Researcher: A lone tyrosine sits amid the helical binding site of this target, an HTH luxR-type domain-containing protein from Eubacteriales.

The target sequence, possibly one domain of the protein: MRLGKYLSSLTKPELEELRELLNLSDDEMPVFEELSHGRSKVCVADNCKISVSTVNNRIKSIRTKINKL

The starting binder, a nanobody: QVQLQESGGGLVQAGGSLRLSCAASGHTVIIITVGWFRQAPGKEREFVGAIGWRDGSTSYADSVKDRFTISRDNAKNTVYLEMNNLKPEDTAVYYCAAGNILGARVDDAELYKYWGQGTQVTVSS

In silico complex, binder last:
């Protein structure tokens, strides 16, 4: 399952619980929030003012943190 | 962060049916997949089937396909394994496992972090 599909399937209380379990960096938090709204990688990159490559790196970092839970 | 408890095992005649339960508690938001595995004495642990925690998608080992059904009760945080037309070769300890697998490899036990204690299923001829 892709990270964006997982995050966008969560209710607001579930998202808050997940955020409390994760120690997201300042760089990761905006990408996490955009993905939770179901936005594409290109849209995330545009809204966050970063490259798609940087979005991919943030996604990889967030996936790693989720997998360690 | 997640606890799993199997129940419903027992002794059953060949051709019979049995329903196992796997109750999840703790931080269930982190569960992506619940898998069922089994292990007979002297054998390696074997994948039985899995269900996507949120989308309900299922997959099954060929040996149990069309005989076993996995389902989830959303209200109870519980996954079920319905076993029909049981055979002596289905005799094993059955384990449920939960993982945060964001990929497609649901049959790999190493990708499951949380495990129940197991429940014995014995099928007599």
């Amino acid at each position: 399952m892709r990270l964006g599909k997982y995050l966008s399937s969560l209710t607001k209380p579930e998202l808050e619980e997940l955020r409390e379990l994760l120690n997201l960096s300042d760089d990761e938090m905006p990408v996490f929030e955009e993905l939770s709204h179901g936005r594409s990688k290109v849209c995330v990159a545009d809204n966050c003012k970063i490259s798609v490559s940087t979005v991919n790196n943030r996604i990889k970092s967030i996936r790693t943190k989720i997998n360690k839970l | 962060q997640v606890q799993l408890q199997e129940s419903g095992g027992g002794l059953v005649q060949a051709g019979g049916s049995l329903r196992l339960s796997c109750a999840a508690s703790g931080h269930t938001v982190i569960i992506i997949t619940v898998g069922w595995f089994r292990q007979a004495p002297g054998k390696e642990r074997e994948f039985v089937g899995a269900i996507g925690w949120r989308d309900g998608s299922t997959s099954y080992a060929d040996s149990v396909k069309d005989r076993f059904t996995i389902s989830r009760d959303n209200a109870k945080n519980t996954v079920y394994l319905e076993m029909n037309n049981l055979k002596p070769e289905d005799t094993a300890v059955y384990y449920c496992a939960a993982g945060n697998i964001l990929g497609a490899r649901v049959d790999d036990a190493e990708l499951y972090k949380y495990w129940g204690q197991g429940t014995q299923v014995t099928v007599s001829s």

Modeller: That is target Tyr6, touched by all three CDR loops. Numbering runs sequentially along each chain, without an antibody scheme. Every complex here is modelled, and every binding outcome is a prediction from those models, not a measurement.

Researcher: Binder Val29 touches target Leu10, Glu14 and Glu17, its backbone hydrogen-bonding to Tyr6. Binder Tyr114 hydrogen-bonds to target Leu69's backbone. Give me a call on V29I with Y114S: keep, cut, or indifferent?

Modeller: Cut; predicted binding worsens sharply. No reliable pose emerges, so contacts cannot say which replacement is responsible.

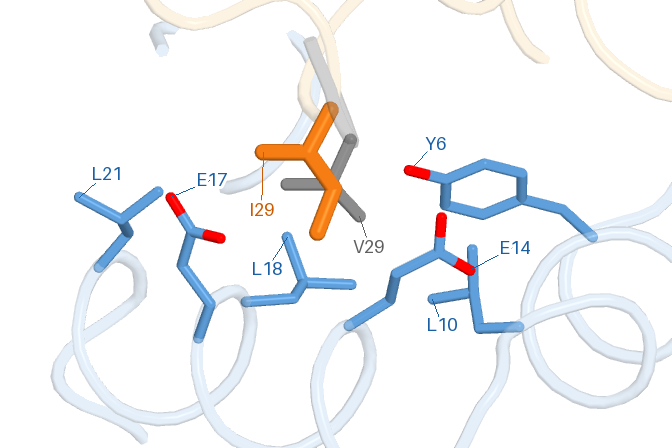
V29I near target Tyr6, Leu10, Glu14 and Glu17, with the old side chain gray, the new one orange and target residues blue. Only one of the repeated predictions is pictured each time, with dashes for its possible hydrogen bonds; the discussion ignores those that don't recur across predictions.

Researcher: Binder Ile30 rests on target Leu69, and binder Ile32 on target Tyr6. What do I30R and I32L do to binding?

Modeller: They greatly weaken predicted binding, again leaving the pose uncertain. A charge may suit Leu69 poorly, but neither replacement is isolated.

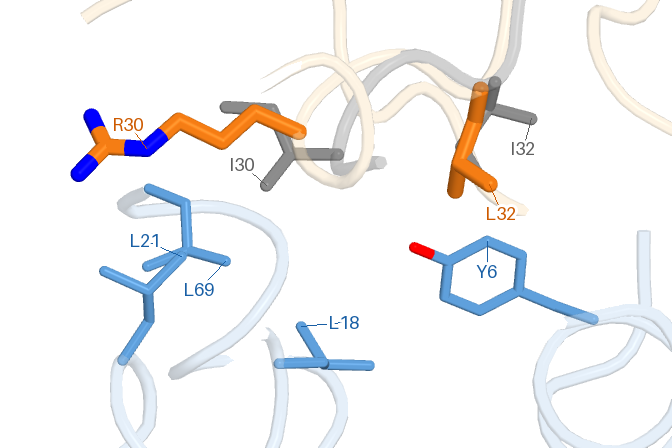
I30R and I32L with target Tyr6 and Leu69.

Researcher: Thinking about A104G and L111D, where the binder makes no steady contact. Worth it?

Modeller: Probably, yes. A gain is predicted, and this mutant becomes the running best. Neither new residue holds the target, so their contacts don't explain it; CDR3 may settle differently.

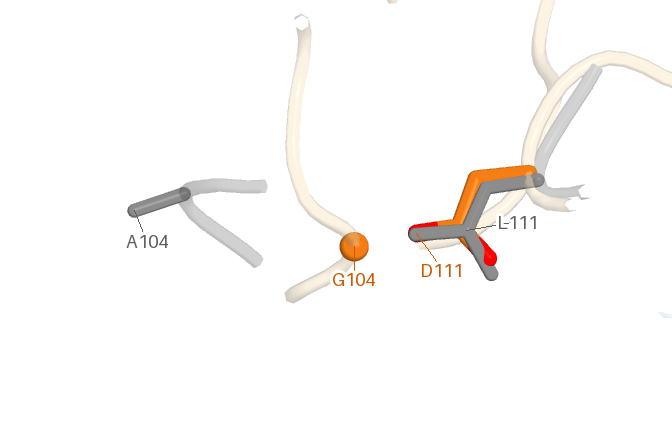
A104G and L111D, with the old binder laid onto the new pose and no target residue near enough to draw.

Researcher: Binder Ile32 meets target Tyr6, while binder Gly103 grazes target Met1 and Arg63. Keep, cut, or indifferent on I32L with G103D?

Modeller: Cut; modelled binding worsens. Leu32 retains its contact, and Asp103 gains a salt bridge to target Arg63 and a hydrogen bond to Asn67. But binder Asn100, Ile101 and Leu102 lose contacts, which may outweigh that.

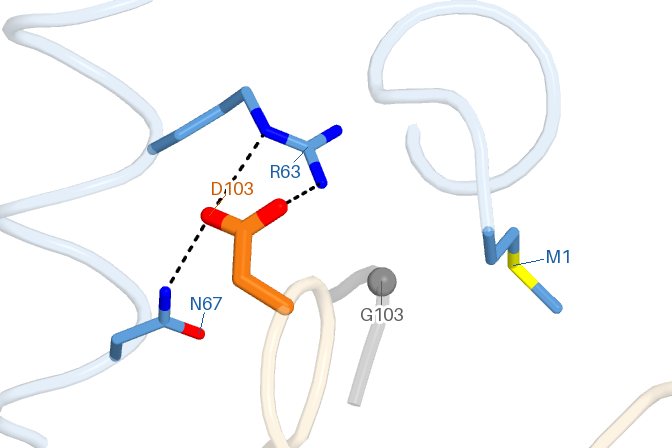
G103D with target Met1, Arg63 and Asn67.

Researcher: Binder Asn100 hydrogen-bonds to the target backbone at Ile66, Asn67 and Leu69. Binder Leu102 nestles among target Leu3, Tyr6, Arg63 and Ile66. What do N100I and L102W do?

Modeller: They weaken predicted binding severely. Trp102 reaches more of the target, but Ile100 merely leans on target Ile66. Extra surface probably cannot repay the amide's lost hydrogen bonds.

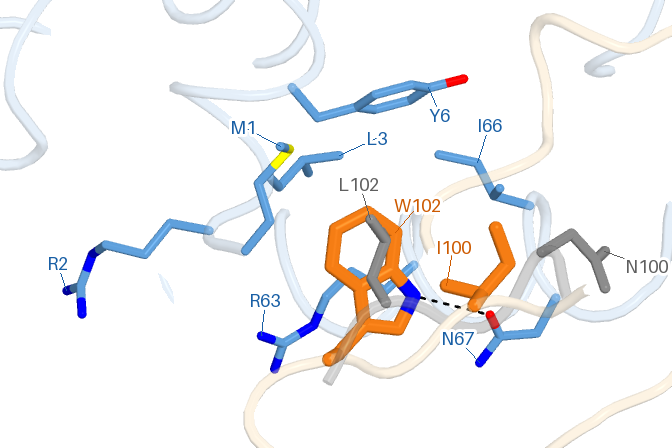
N100I and L102W with target Leu3, Tyr6, Arg63 and Ile66.

Researcher: Binder Arg54 salt-bridges target Glu14, hydrogen-bonds to Ser9 and touches Tyr6 and Leu10. Is R54F worth it, with L102F in that leucine's niche?

Modeller: Probably not; binding is predicted to fall. Phe102 preserves the leucine's contacts, while Phe54 keeps only target Tyr6 and Leu10. Losing arginine's polar interactions is the likelier cost.

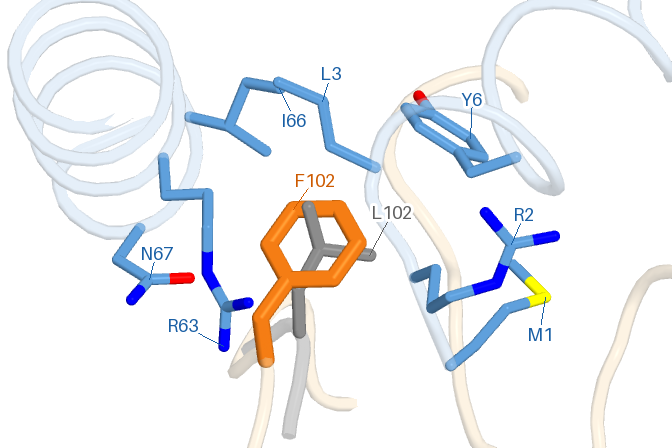
L102F with target Leu3, Tyr6, Arg63 and Ile66.

Researcher: Binder His27 hydrogen-bonds to target Glu17 and touches Leu21. Binder Val29, Ile101 and Gly103 lie by target Leu10, Asn67 and Arg63, respectively. Your call on H27F, V29L, I101K and G103L?

Modeller: Cut; computed binding worsens greatly. Phe27 loses the hydrogen bond, and Leu29 trades target Leu10 and Glu14 for Leu18. Lys101 and Leu103 touch target Asn67 and Arg63. A poorer CDR1 fit is plausible, though the effects are entangled.

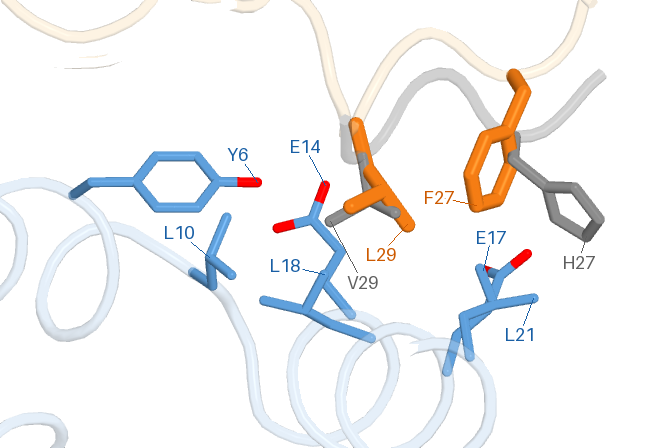
H27F and V29L with target Leu10, Glu17, Leu18 and Leu21.

Researcher: Binder Asn100 and Tyr114 both hydrogen-bond to the target's C-terminal backbone. What do N100F and Y114W do?

Modeller: They weaken predicted binding drastically. Phe100 lies against target Tyr6 and Ile66, and binder Trp114 only brushes target Leu69. Both lose their hydrogen bonds, suggesting that this backbone needs well-placed polar partners.

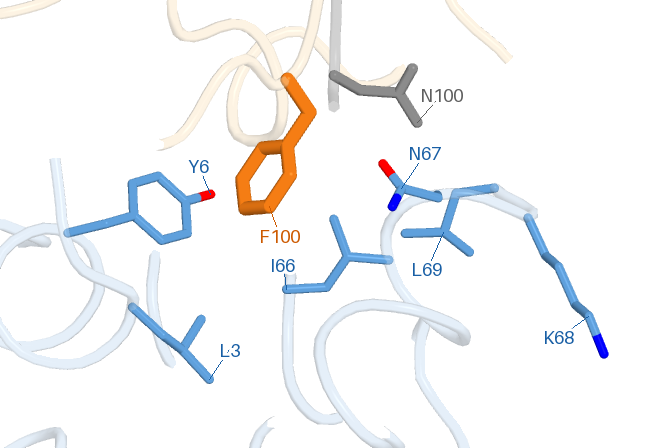
N100F with target Tyr6, Ile66, Asn67 and Leu69.

Researcher: Binder Val29 sits against target Leu10, Glu14 and Glu17, and binder Ile30 against target Leu69. Are V29I and I30V worth it?

Modeller: Probably not; a steep fall is predicted. Both positions keep their partners, though binder Arg54 loses its bonds to target Ser9. The contacts don't explain so large a drop.

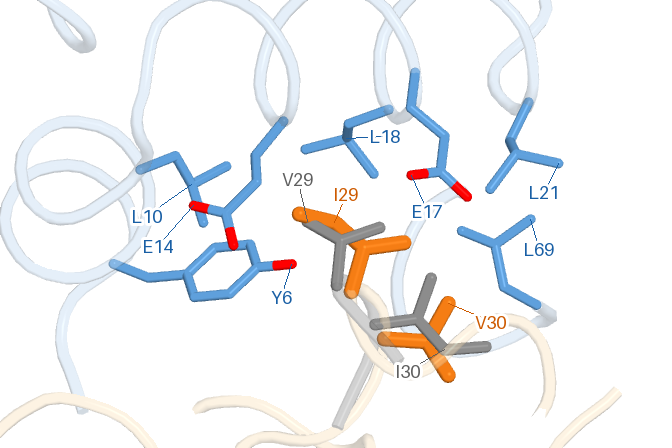
V29I and I30V with target Leu10, Glu14, Glu17 and Leu69.

Researcher: Binder Ile101 touches target Asn67; binder Gly52, Asp55 and Asp111 have no steady partner. Keep, cut, or indifferent on G52S, D55S, I101L and D111E?

Modeller: Cut; expected binding is far worse. None of the new residues holds the target, and binder Arg54 loses target Tyr6 and Ser9. The cause is unclear, perhaps altered loop shape.

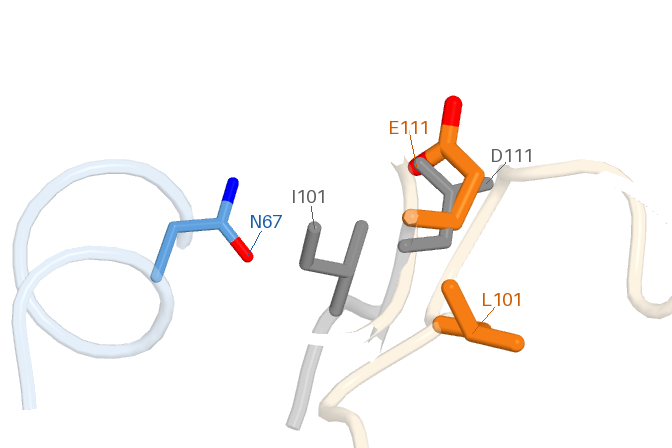
I101L and D111E with target Asn67.

Researcher: With binder Ile101 against target Asn67, and binder Gly103 skimming target Met1 and Arg63, what do I101N and G103D do?

Modeller: They strengthen predicted binding, giving a new running best. Both new residues hydrogen-bond to target Asn67, and binder Asp103 and Asp55 salt-bridge target Arg63 and Lys5, respectively. Binder Arg54 lets go of target Tyr6 and Ser9, so those contacts seem dispensable. G103D lost alongside I32L, so its value probably depends on its company, here an amide that complements the target's own.

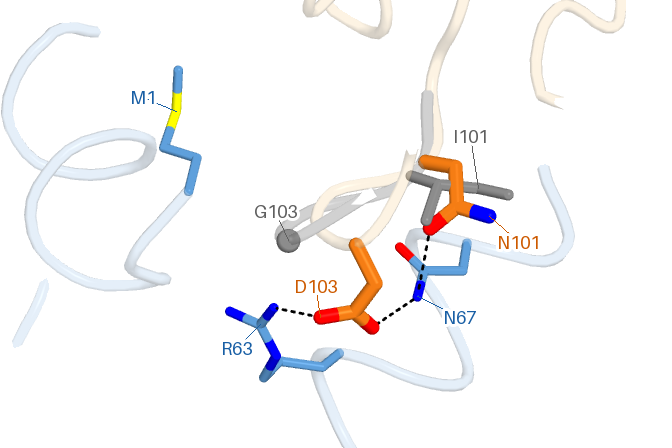
I101N and G103D with target Met1, Arg63 and Asn67.

Researcher: Binder Leu102 now touches target Met1, Tyr6, Arg63 and Ile66, and binder Tyr114 still bonds to target Leu69. Thinking about L102P and Y114R. Worth it?

Modeller: Probably not; binding is predicted to plunge. Pro102 loses target Tyr6 and Ile66, binder Arg114 scarcely reaches target Leu69, and CDR3's hydrogen bonds from positions 101 to 103 to target Asn67 vanish. Proline, rigid and lacking a backbone NH, may distort the loop.

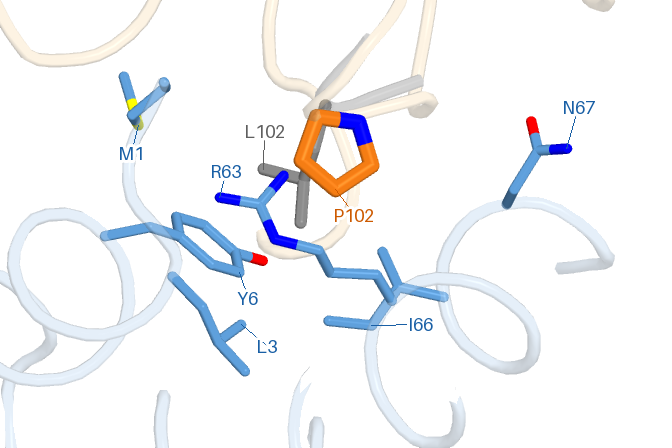
L102P with target Met1, Tyr6, Arg63, Ile66 and Asn67.

Researcher: Binder Asp55 pairs with target Lys5, and binder Asp103 with target Arg63 and Asn67. Your call on D55S with D103E?

Modeller: Cut; modelled binding worsens. Ser55 loses the salt bridge, while Glu103 keeps both partners. The lost bridge or glutamate's extra flexibility could be the cost.

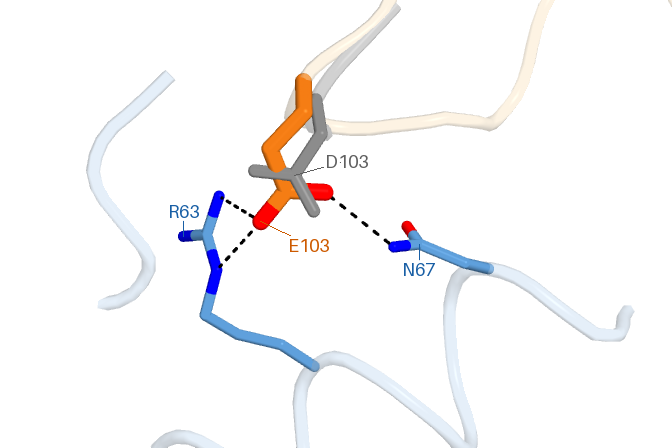
D103E with target Arg63 and Asn67.

Researcher: Binder Gly26 grazes target Glu17, while binder Arg54 touches target Ser9 and Leu10 and pairs with Glu14. What do G26V and R54P do?

Modeller: They greatly weaken predicted binding. Val26 finds no steady partner, and Pro54 meets target Met1 and Tyr6 instead. As with R54F, the Glu14 salt bridge goes, which suggests it matters.

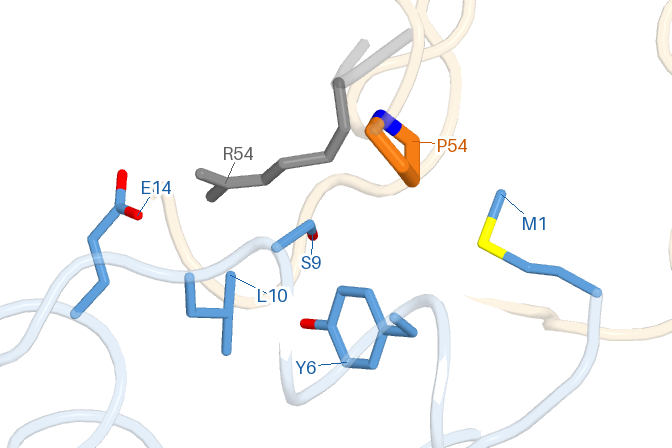
R54P with target Met1, Tyr6, Leu10 and Glu14.

Researcher: Binder Asn101 hydrogen-bonds to target Asn67, and binder Leu102 lies against target Tyr6 and Ile66. Are N101V and L102W worth it?

Modeller: Probably not; a large fall is predicted. Trp102 reaches target Arg2 and Leu3 and bonds to Asn67, but binder positions 101 and 103 lose their bonds to that residue. Valine has no polar side chain, and tryptophan may crowd the loop.

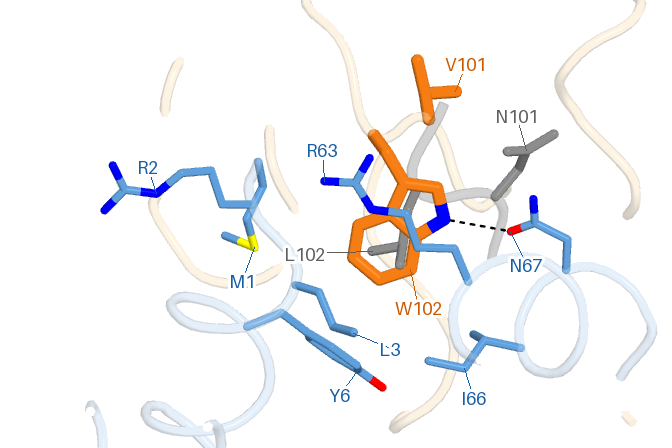
N101V and L102W with target Arg2, Leu3, Tyr6 and Asn67.

Researcher: Binder His27 bonds to target Glu17, and binder Asn100 to the backbone of target Ile66 and Leu69. Keep, cut, or indifferent on H27K with N100R?

Modeller: Cut; computed binding is much worse. Lys27 touches only target Leu21, and binder Arg100 has no steady contact. Both can donate hydrogen bonds, so length and geometry probably matter too.

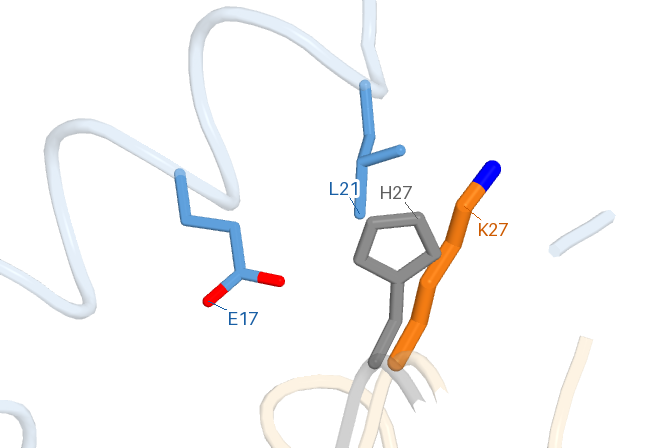
H27K with target Glu17 and Leu21.

Researcher: Binder His27 bonds to target Glu17, and binder Asn100, Asn101 and Tyr114 to the target's C-terminal stretch. What do H27L, N100I, N101L and Y114H do?

Modeller: They weaken predicted binding sharply. Leu27 touches target Glu17, Leu21 and Leu69. Binder Ile100 meets target Tyr6, binder Leu101 bonds backbone to backbone with target Met1, and binder His114 hardly reaches target Leu69. These contacts apparently cannot replace the original hydrogen bonds.

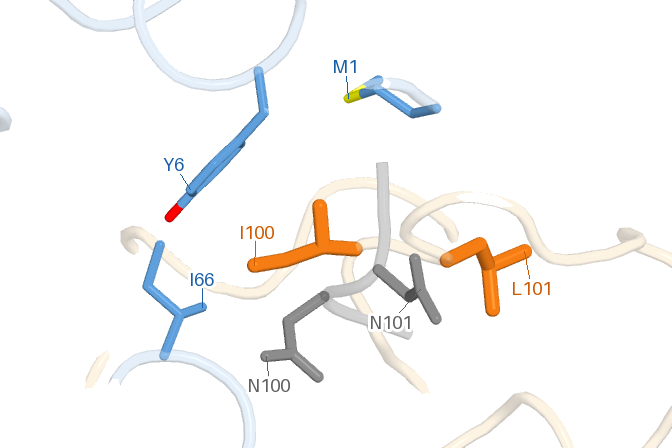
N100I and N101L with target Met1, Tyr6 and Ile66, the old binder laid onto the new pose.

Researcher: Binder Ile32 touches target Met1 and Tyr6, binder Asp55 pairs with target Lys5, and binder Thr33 and Gly99 lack steady contacts. Thinking about I32L, T33A, D55S and G99L. Worth it?

Modeller: Probably, yes. A gain is predicted, making this the running best. Leu32 keeps target Tyr6 and the others make no steady contact, so contacts don't explain it. I32L and D55S also appear in losing mutants; T33A or G99L may help shape the loops, but neither is isolated.

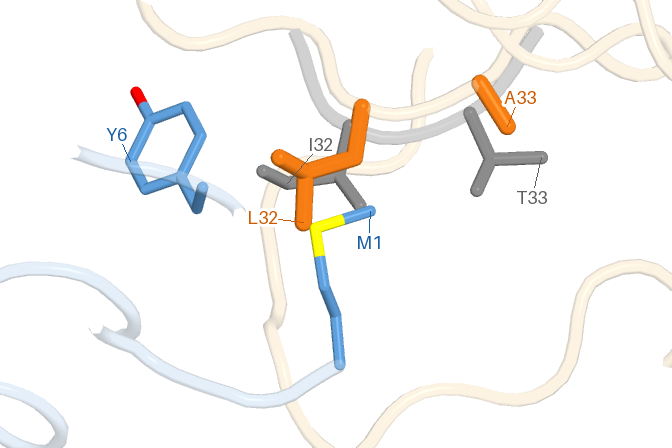
I32L and T33A with target Met1 and Tyr6.

Researcher: Which design is best overall?

Modeller: That one, predicted to bind far better than the start, with a confidently modelled interface. It carries I32L, T33A, D55S, G99L, I101N, G103D, A104G and L111D.

Its sequence: QVQLQESGGGLVQAGGSLRLSCAASGHTVIILAVGWFRQAPGKEREFVGAIGWRSGSTSYADSVKDRFTISRDNAKNTVYLEMNNLKPEDTAVYYCAALNNLDGRVDDAEDYKYWGQGTQVTVSS

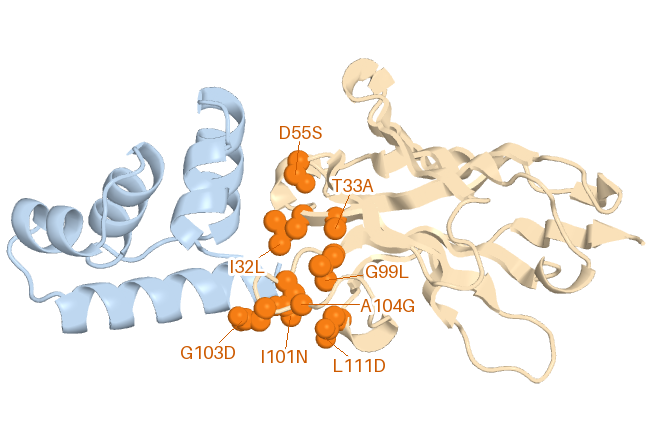
The final complex, target pale blue and binder pale orange, with side chains that differ from the start as orange spheres.

Researcher: What does this target want from a binder?

Modeller: The predictions favor modest aliphatic side chains on its nonpolar patches: binder Val29 by target Leu10, binder Ile30 on target Leu69, and binder Leu32 and Leu102 against target Tyr6.

Around these, they favor precisely placed polar groups. Binder His27, Arg54 and Asp103 answer target Glu17, Glu14 and Arg63, respectively. Binder Asn101 and Asp103 share target Asn67, while binder Asn100, Lys113 and Tyr114 hydrogen-bond to the target's C-terminal backbone.

They disfavor trading those polar groups for hydrophobic bulk or longer charged chains, putting aromatics or proline at binder positions 54 and 102, and enlarging binder Val29. Since every mutant combines replacements, each of these preferences remains an inference.